The target is a DUF4258 domain-containing protein from the Microgenomates group.

Target sequence: MIIFSDHALEQNKKRKIPKKRIIETVRNPEEILDSFKGRKLTRKQFGNKILEVVTTAEGLNTIIITQYYLGGDYESKIRQKN

Starting antibody Fv, with each chain numbered sequentially: VH: EVQLQQSGPELVQPGASVKISCKTSGYNPVVPALHWVKQSHGKSLEWIGGINLNTGYTSYKQSFKDKATLTVDKSSSTAYMELNSLTSEDSAVYYCATNPLAYWGQGTLVTVSA VL: DILLTQSPAILSVSPGERVSFSCRASQSVRKNLHWFQQRINGSPRLLIEYASVLVSGIPSRFSGSGSGTDFTLTINSVESEDIADYYCQQSQSTPLTFGSGTKLEIK

Predicted structure:
């Protein structure tokens, strides 16, 4: 099943990302990337934004660690920084 | 689109075993688990167990641990449930479903003849 | 095991009426409560997940509410195609469990 961690719930008080979008991203991701500590990054586009949901697995469960929209300008500037 | 295609109906004798298949297509979540659910005639739905299609990890309801065996063939994207030592109480429709339970197979009717 | 009690066993309403289905859990499931529709000879169909999240493709006349132990599925204007059995299901802990169902009939 999909389980929201306490951290994910706390972060979403400020970010206010619709739970439906978070669930859809984990259920039907458009991209899955490996991350540190065995976590997975799942991504899905909603309009002109890309939602990233950080997950880990526990048996049959998907644990949602955190979620955020990718910040285009900020992240682009970081990646362009050599 | 996610699709789950189950094997056809089974008519079996008491004491026999049956192996039901569930072929998945379009199912690529971050944790690809599949659940099995029993529905006896006129009764509610009962969770049997689940399997992680990537790792083979299984979890069972205690009452089904000695009745059901869940396996997966990754190369064909097909999960299996084997029911052993069949009795009339095992006559039911059996479903496979995704994790979460958003997509369901069409069901497989198992009839254990008296 | 978490017991889910659905009431009533049968709801009989006229087309266009508002109807509510009740599900009570024997212990808190937080928001890990889901609602399914099953038409005659059909597979279960997920309507509402995580208490209140409407599944894509499900008509907006369906809504869900509740948290903890007391949950409600609502159809704000019943249509003839809504004739079915309705089940709640919890995912707070294993084993996953379902309610006994409520049958919706149209007068």
């Amino acid at each position: 099943m999909i389980i929201f961690s306490d951290h994910a719930l706390e972060q979403n008080k400020k970010r206010k990302i619709p739970k439906k979008r978070i669930i859809e991203t984990v259920r039907n991701p458009e991209e899955i990337l490996d991350s540190f500590k065995g976590r997975k990054l799942t991504r899905k586009q909603f309009g002109n934004k890309i939602l990233e949901v950080v997950t880990t697995a526990e048996g049959l469960n998907t644990i949602i660690i955190t979620q955020y929209y990718l910040g285009g300008d900020y992240e682009s500037k970081i990646r362009q920084k050599n | 689109e996610v699709q789950l295609q189950q094997s056809g109906p089974e008519l079996v004798q008491p004491g026999a075993s049956v192996k039901i298949s569930c072929k998945t297509s379009g199912y690529n979540p971050v944790v690809p688990a599949l659940h099995w659910v029993k529905q006896s005639h006129g009764k509610s739905l009962e969770w049997i167990g689940g399997i992680n299609l990537n790792t083979g990890y299984t979890s069972y309801k205690q009452s089904f641990k000695d009745k059901a065996t869940l396996t997966v063939d990754k190369s064909s994207s097909t999960a299996y449930m084997e029911l052993n030592s069949l009795t009339s109480e095992d006559s039911a429709v059996y479903y496979c479903a995704t994790n979460p339970l958003a997509y369901w197979g069409q069901g497989t009717l198992v009839t254990v003849s008296a | 095991d978490i017991l889910l009690t659905q009431s009533p066993a049968i709801l009989s309403v006229s087309p266009g009426e508002r109807v509510s289905f009740s599900c009570r859990a024997s212990q808190s499931v937080r928001k890990n409560l889901h609602w399914f529709q099953q038409r005659i000879n059909g597979s279960p169909r997920l309507l509402i997940e995580y208490a209140s999240v409407l599944v894509s493709g499900i008509p907006s006349r369906f809504s869900g509410s509740g948290s903890g132990t007391d949950f409600t599925l609502t159809i704000n204007s019943v249509e003839s195609e809504d004739i079915a059995d309705y089940y709640c299901q919890q995912s707070q802990s294993t084993p996953l469990t379902f309610g006994s169902g409520t049958k919706l009939e149209i007068k």

All structures and binding effects described here are computed predictions, and none has been measured.

Heavy-chain P100N together with light-chain S91D is expected to improve binding. In CDR-H3, P100 only rests against target I2, whereas N100 touches target M1 as well and hydrogen-bonds to the I2 backbone. That is plausibly useful, since an amide can pair with a strand's backbone in a way that a proline ring cannot. Light-chain residue 91, in CDR-L3, contacts target M1 as either serine or aspartate. Nearby, heavy-chain H35 reaches target M1, while heavy-chain N99 loses its hydrogen bond to the target L60 backbone. This comparison cannot divide the credit, and both replacements go into the template.

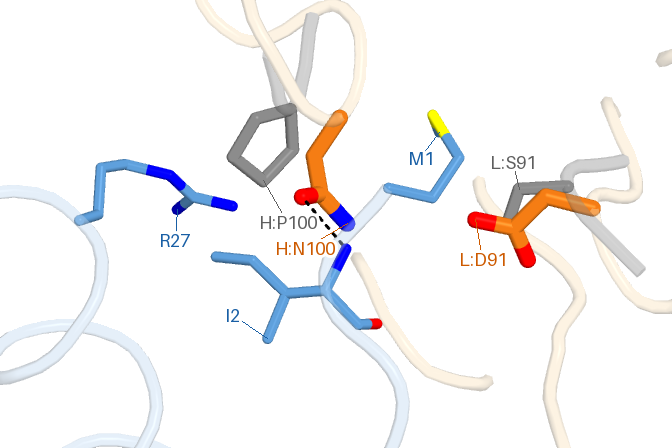
Heavy-chain P100N and light-chain S91D beside target M1, I2 and R27, with old side chains gray, new ones orange and target residues blue. Only one of the repeated predictions is pictured each time, with dashes for its possible hydrogen bonds; a bond that most other predictions lack is treated as absent in the text.

The light-chain T94S variant, modelled in complex with the target, is seemingly no different as a binder. Neither side chain holds a steady contact from this CDR-L3 position, so the lost methyl group probably has little to do. The template keeps T94.

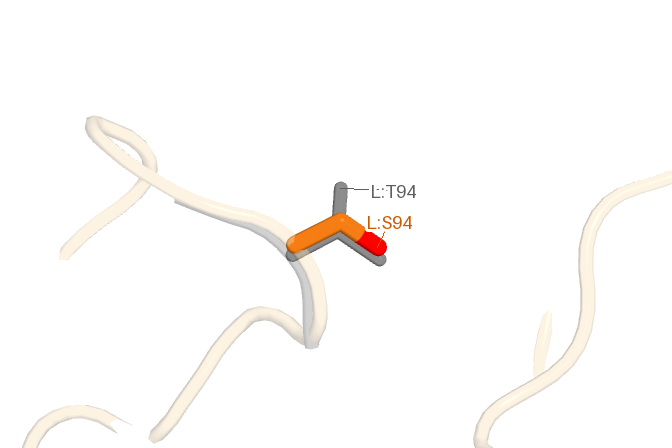
Light-chain T94S, with no target residue close enough to draw.

Taken as a pair, heavy-chain G56D and light-chain T94S appear binding-neutral in the prediction. Heavy-chain residue 56 in CDR-H2 finds no lasting partner on the target before or after, and neither does light-chain residue 94. The added charge apparently has nothing to act on, and the template is unchanged.

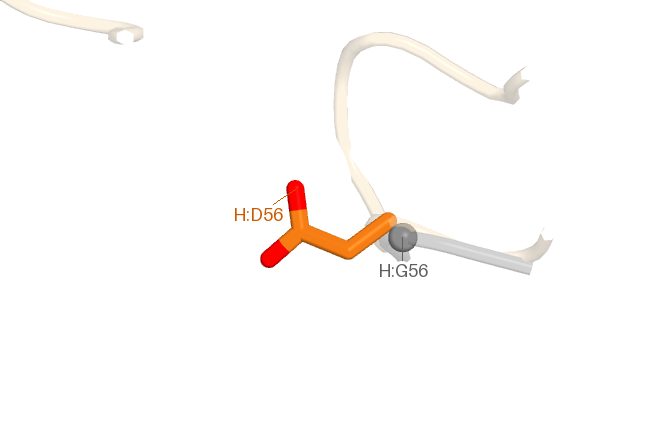
Heavy-chain G56D, with no target residue within drawing range.

If the binder takes on heavy-chain N100G and A102P, its engagement with the target is predicted to be impaired. G100 only grazes target M1 and R27, giving up the asparagine's packing and its hydrogen bond to the I2 backbone. P102, also in CDR-H3, lies against target R27 as the alanine does. The missing asparagine is the more visible explanation, although proline could also constrain the loop unfavorably. Neither replacement is kept.

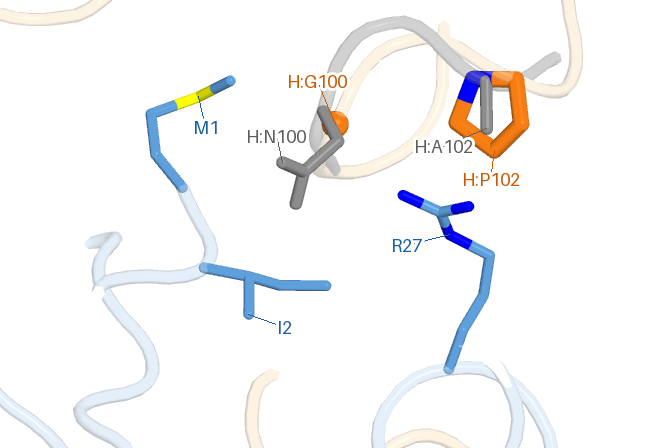
Heavy-chain N100G and A102P near target M1, I2 and R27.

Light-chain E49G combined with Y50G is expected to weaken binding severely. In the template, framework residue E49 lies against target I23 and forms a salt bridge with R27. Its CDR-L2 neighbor Y50 covers target F4 and I23 and hydrogen-bonds to the I2 backbone. With glycine at both positions, the complex can no longer be modelled with confidence, so there are no new contacts to interpret. Removing a charge partner and an aromatic surface together probably takes away a major anchor, and the template retains both.

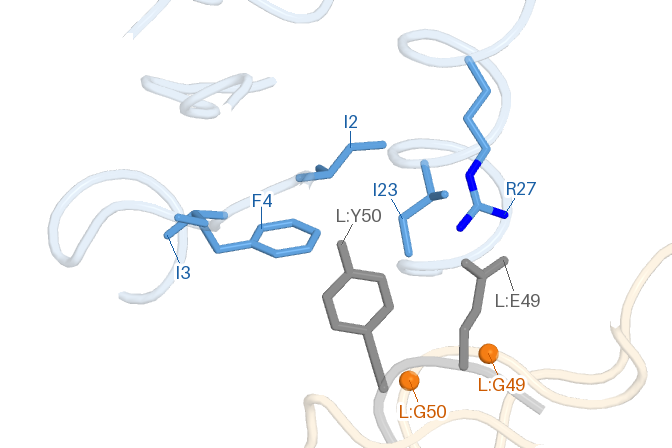
Light-chain E49G and Y50G with target I2, I3, F4, I23 and R27.

In the modelled complex, the light-chain V53S variant is seemingly a weaker binder. V53 in CDR-L2 nestles against target K19 and K20, while serine makes no stable contact. Light-chain S56 also loses its hydrogen bond to target E24. Lysine carries a long hydrocarbon stem beneath its charge, which likely suits valine better than a small polar group. V53 stays.

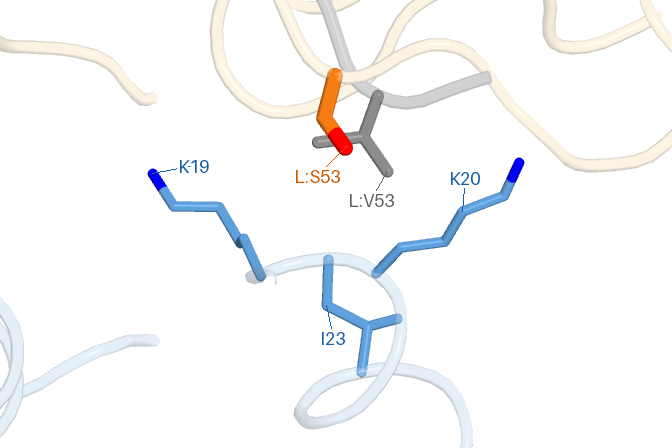
Light-chain V53S next to target K19, K20 and I23.

Taken on its own, light-chain L54A appears neutral for predicted binding. This CDR-L2 residue just brushes target K20 in either form, which suggests that the leucine's bulk adds little to the interface. The template keeps leucine.

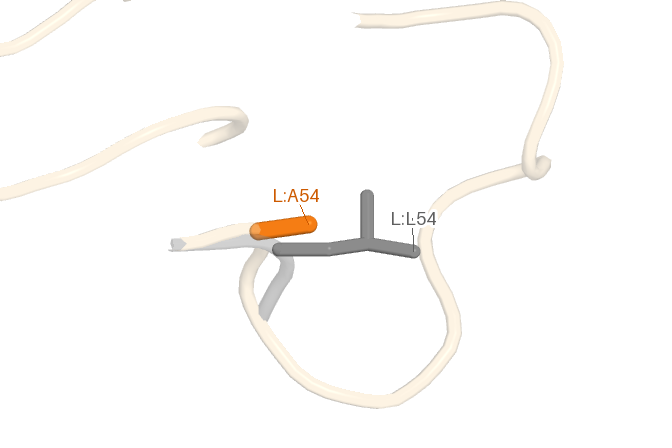
Light-chain L54A, with no target residue near enough to be shown.

With heavy-chain N99T and A102L, the binder's modelled engagement with the target will likely be enhanced. T99 gives up the asparagine's hydrogen bond to the target M1 backbone but touches both M1 and I2, hydrophobic residues that may suit its methyl group. L102 keeps the contact with target R27 and offers more nonpolar surface to the arginine's stem. The backbone of light-chain L54 also gains a hydrogen bond to target K20, while heavy-chain V30 leaves target I32. Either replacement could account for the gain, and both enter the template.

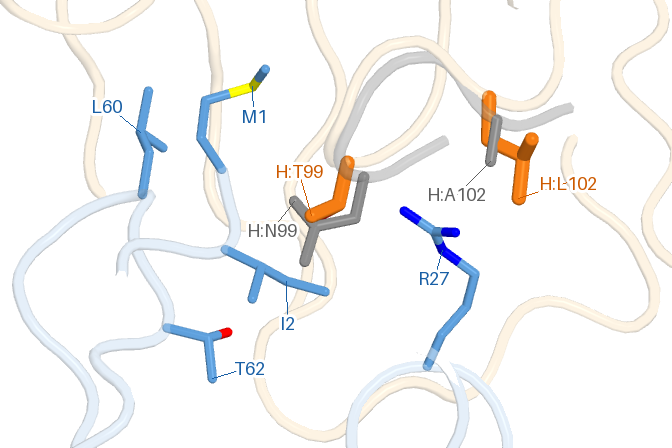
Heavy-chain N99T and A102L among target M1, I2, R27, L60 and T62.

Light-chain Y50F is expected to leave binding about as it is. In this template's model, tyrosine contacts target F4 without a steady hydrogen bond to I2, and phenylalanine contacts F4 and I23. The ring therefore seems to matter more than the hydroxyl on this hydrophobic patch. Y50 remains in place.

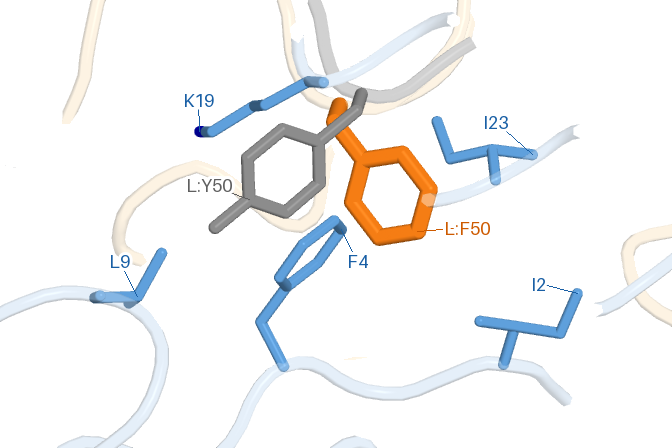
Light-chain Y50F with target I2, F4, L9, K19 and I23.

Modelled with the target, the light-chain S56T variant seemingly binds no differently. Here the CDR-L2 serine only skims target K20 and E24, whereas threonine hydrogen-bonds to E24. Elsewhere, heavy-chain V31 loses touch with target L60. The new bond brings no clear net benefit, perhaps because water competes for the same groups, and the template keeps serine.

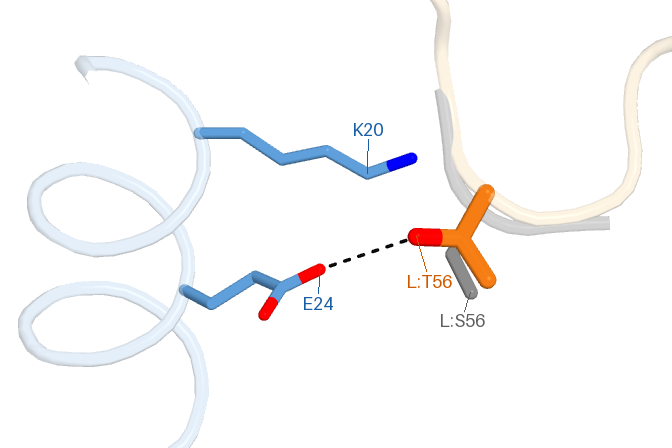
Light-chain S56T beside target K20 and E24.

By itself, heavy-chain L102D appears to disfavor binding strongly in the prediction. Aspartate still touches target R27 and even adds a salt bridge to it, while the hydrogen bond between the light-chain L54 backbone and target K20 disappears. The contacts alone do not explain so large a drop. One possibility is that R27 already pairs with light-chain E49 in the template, so another carboxylate sheds water and crowds a like charge for little return. L102 is retained.

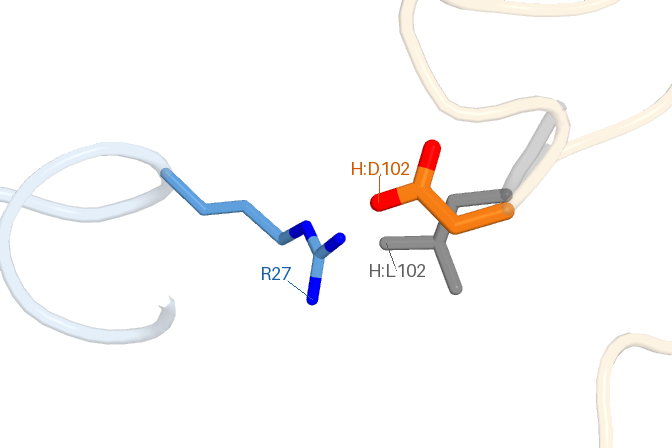
Heavy-chain L102D against target R27.

If the binder takes on heavy-chain V31L and light-chain E49Q, its predicted engagement will likely be impaired. V31 in CDR-H1 sits against target A57, L60, N61 and T62. The longer leucine keeps T62 but otherwise shifts to I2, V26 and R27, and heavy-chain N28 picks up hydrogen bonds to the target V26 and R27 backbone. Meanwhile, light-chain Q49 loses the salt bridge to target R27 and hardly reaches I23. The rearranged loop, the lost charge or both could be responsible, and neither replacement is carried forward.

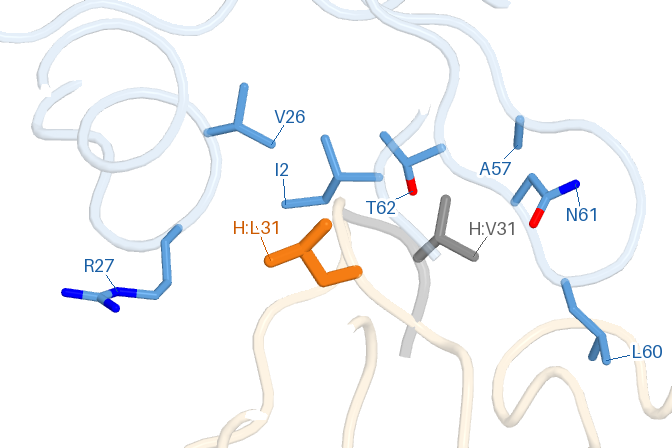
Heavy-chain V31L with target I2, V26, R27, A57, L60, N61 and T62.

Light-chain D91S, which restores the starting residue, is expected to improve binding. Both side chains touch target M1. Heavy-chain V30 regains target I32, while heavy-chain H35 and V31 let go of target M1 and L60, respectively. These shifts give no clear explanation, but a neutral residue may be cheaper to bury beside methionine than a carboxylate. The result also suggests that heavy-chain P100N drove the gain in the first variant. S91 returns to the template.

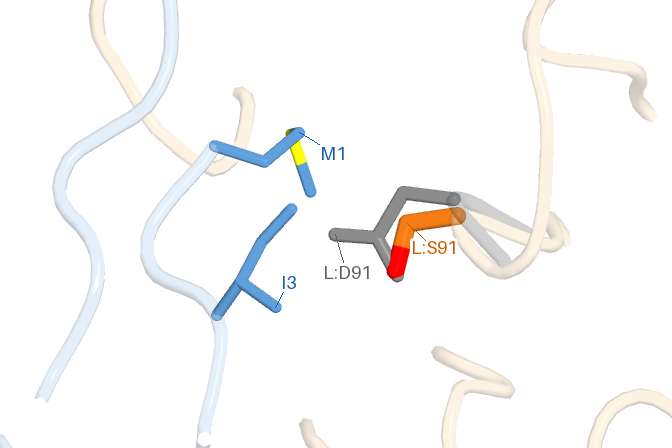
Light-chain D91S near target M1 and I3.

The heavy-chain V31N variant, modelled in complex with the target, is seemingly about as good a binder as the template. Valine packs against target A57, N61 and T62. Asparagine keeps the A57 contact and hydrogen-bonds to T62 and the N61 backbone, and heavy-chain V30 reaches target T42. Polar bonding apparently compensates for the lost packing without surpassing it, so V31 stays.

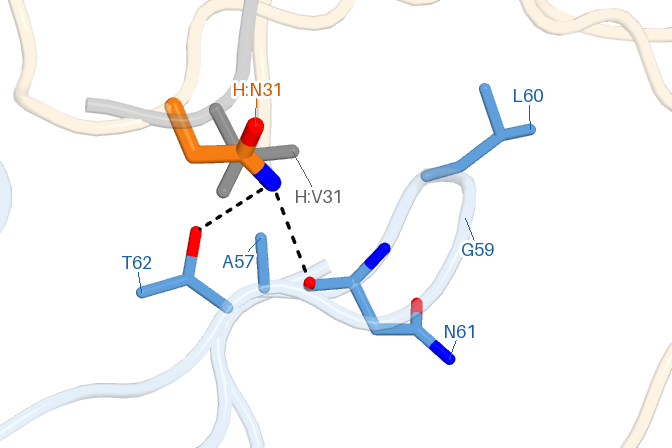
Heavy-chain V31N with target A57, G59, L60, N61 and T62.

Considered alone, heavy-chain Y57L appears to have little effect on computed binding. The CDR-H2 tyrosine lies across target G59 and L60, while leucine reaches only G59. Heavy-chain N52 loses its hydrogen bond to the G59 backbone, but heavy-chain V31 picks up target L60, which may offset the losses. An aromatic ring seems optional against this target loop, though the template keeps Y57.

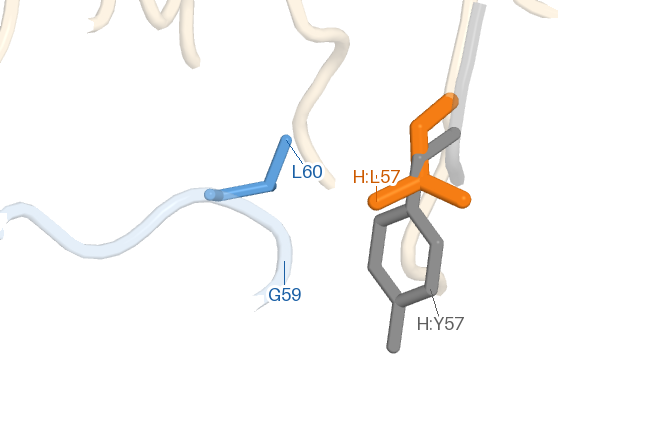
Heavy-chain Y57L beside target G59 and L60.

Should the binder take on heavy-chain N100G and L102Q, its engagement with the target is predicted to suffer. Glycine again forfeits the packing on target M1 and I2 and the hydrogen bond to the I2 backbone. Q102 still touches target R27, but with a more polar side chain. CDR-H1 shifts as well, with heavy-chain V30 trading target I32 for V26. Both variants containing G100 fare worse, which points toward the asparagine, although neither isolates it. The template is unchanged.

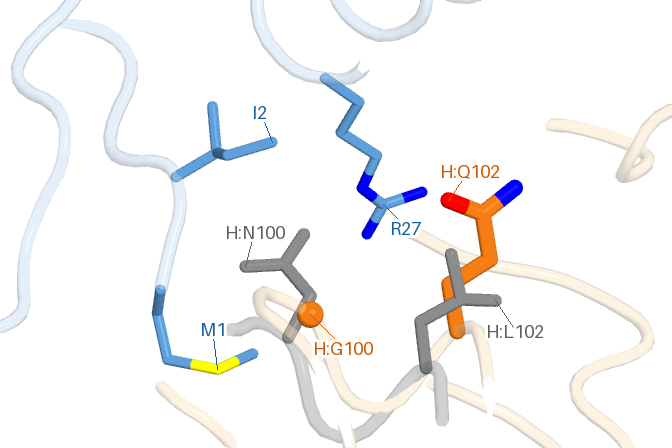
Heavy-chain N100G and L102Q near target M1, I2 and R27.

The best design overall is the template as it stands after light-chain D91S. It differs from the start only by heavy-chain N99T, P100N and A102L, all in CDR-H3. It is predicted to bind far better than the starting antibody, and its interface is modelled with confidence.

Final sequence: VH: EVQLQQSGPELVQPGASVKISCKTSGYNPVVPALHWVKQSHGKSLEWIGGINLNTGYTSYKQSFKDKATLTVDKSSSTAYMELNSLTSEDSAVYYCATTNLLYWGQGTLVTVSA VL: DILLTQSPAILSVSPGERVSFSCRASQSVRKNLHWFQQRINGSPRLLIEYASVLVSGIPSRFSGSGSGTDFTLTINSVESEDIADYYCQQSQSTPLTFGSGTKLEIK

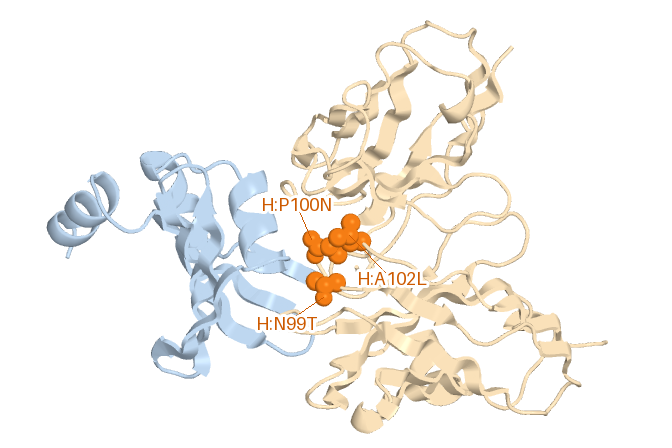
The whole final complex, with the target pale blue, the binder pale orange and the side chains that differ from the start as orange spheres.

Against this target, the predictions favor a binder that grips the N-terminal strand and the helix carrying K20, I23 and R27 together. At target M1 and I2, they favor compact, uncharged side chains that pack closely, with one able to hydrogen-bond to the backbone: threonine at heavy-chain 99, asparagine at heavy-chain 100 and serine at light-chain 91. Target R27 seems best served by a carboxylate at light-chain 49 and a nonpolar neighbor such as leucine at heavy-chain 102. Target F4 and I23 suit an aromatic ring at light-chain 50, either tyrosine or phenylalanine, and the stems of target K19 and K20 suit a small hydrophobic residue at light-chain 53.

The region from target A57 to T62 is more forgiving, accepting valine or asparagine at heavy-chain 31 and tyrosine or leucine at heavy-chain 57. The replacements tried at light-chain 54, 56 and 94 and heavy-chain 56 make little predicted difference.

The predictions argue against aspartate at heavy-chain 102 or light-chain 91, serine at light-chain 53, and stripping the side chains from light-chain 49 and 50. Glycine at heavy-chain 100 and the pairing of heavy-chain V31L with light-chain E49Q also look unfavorable, though the individual effects are unresolved. An extra hydrogen bond or salt bridge does not by itself ensure better predicted binding here.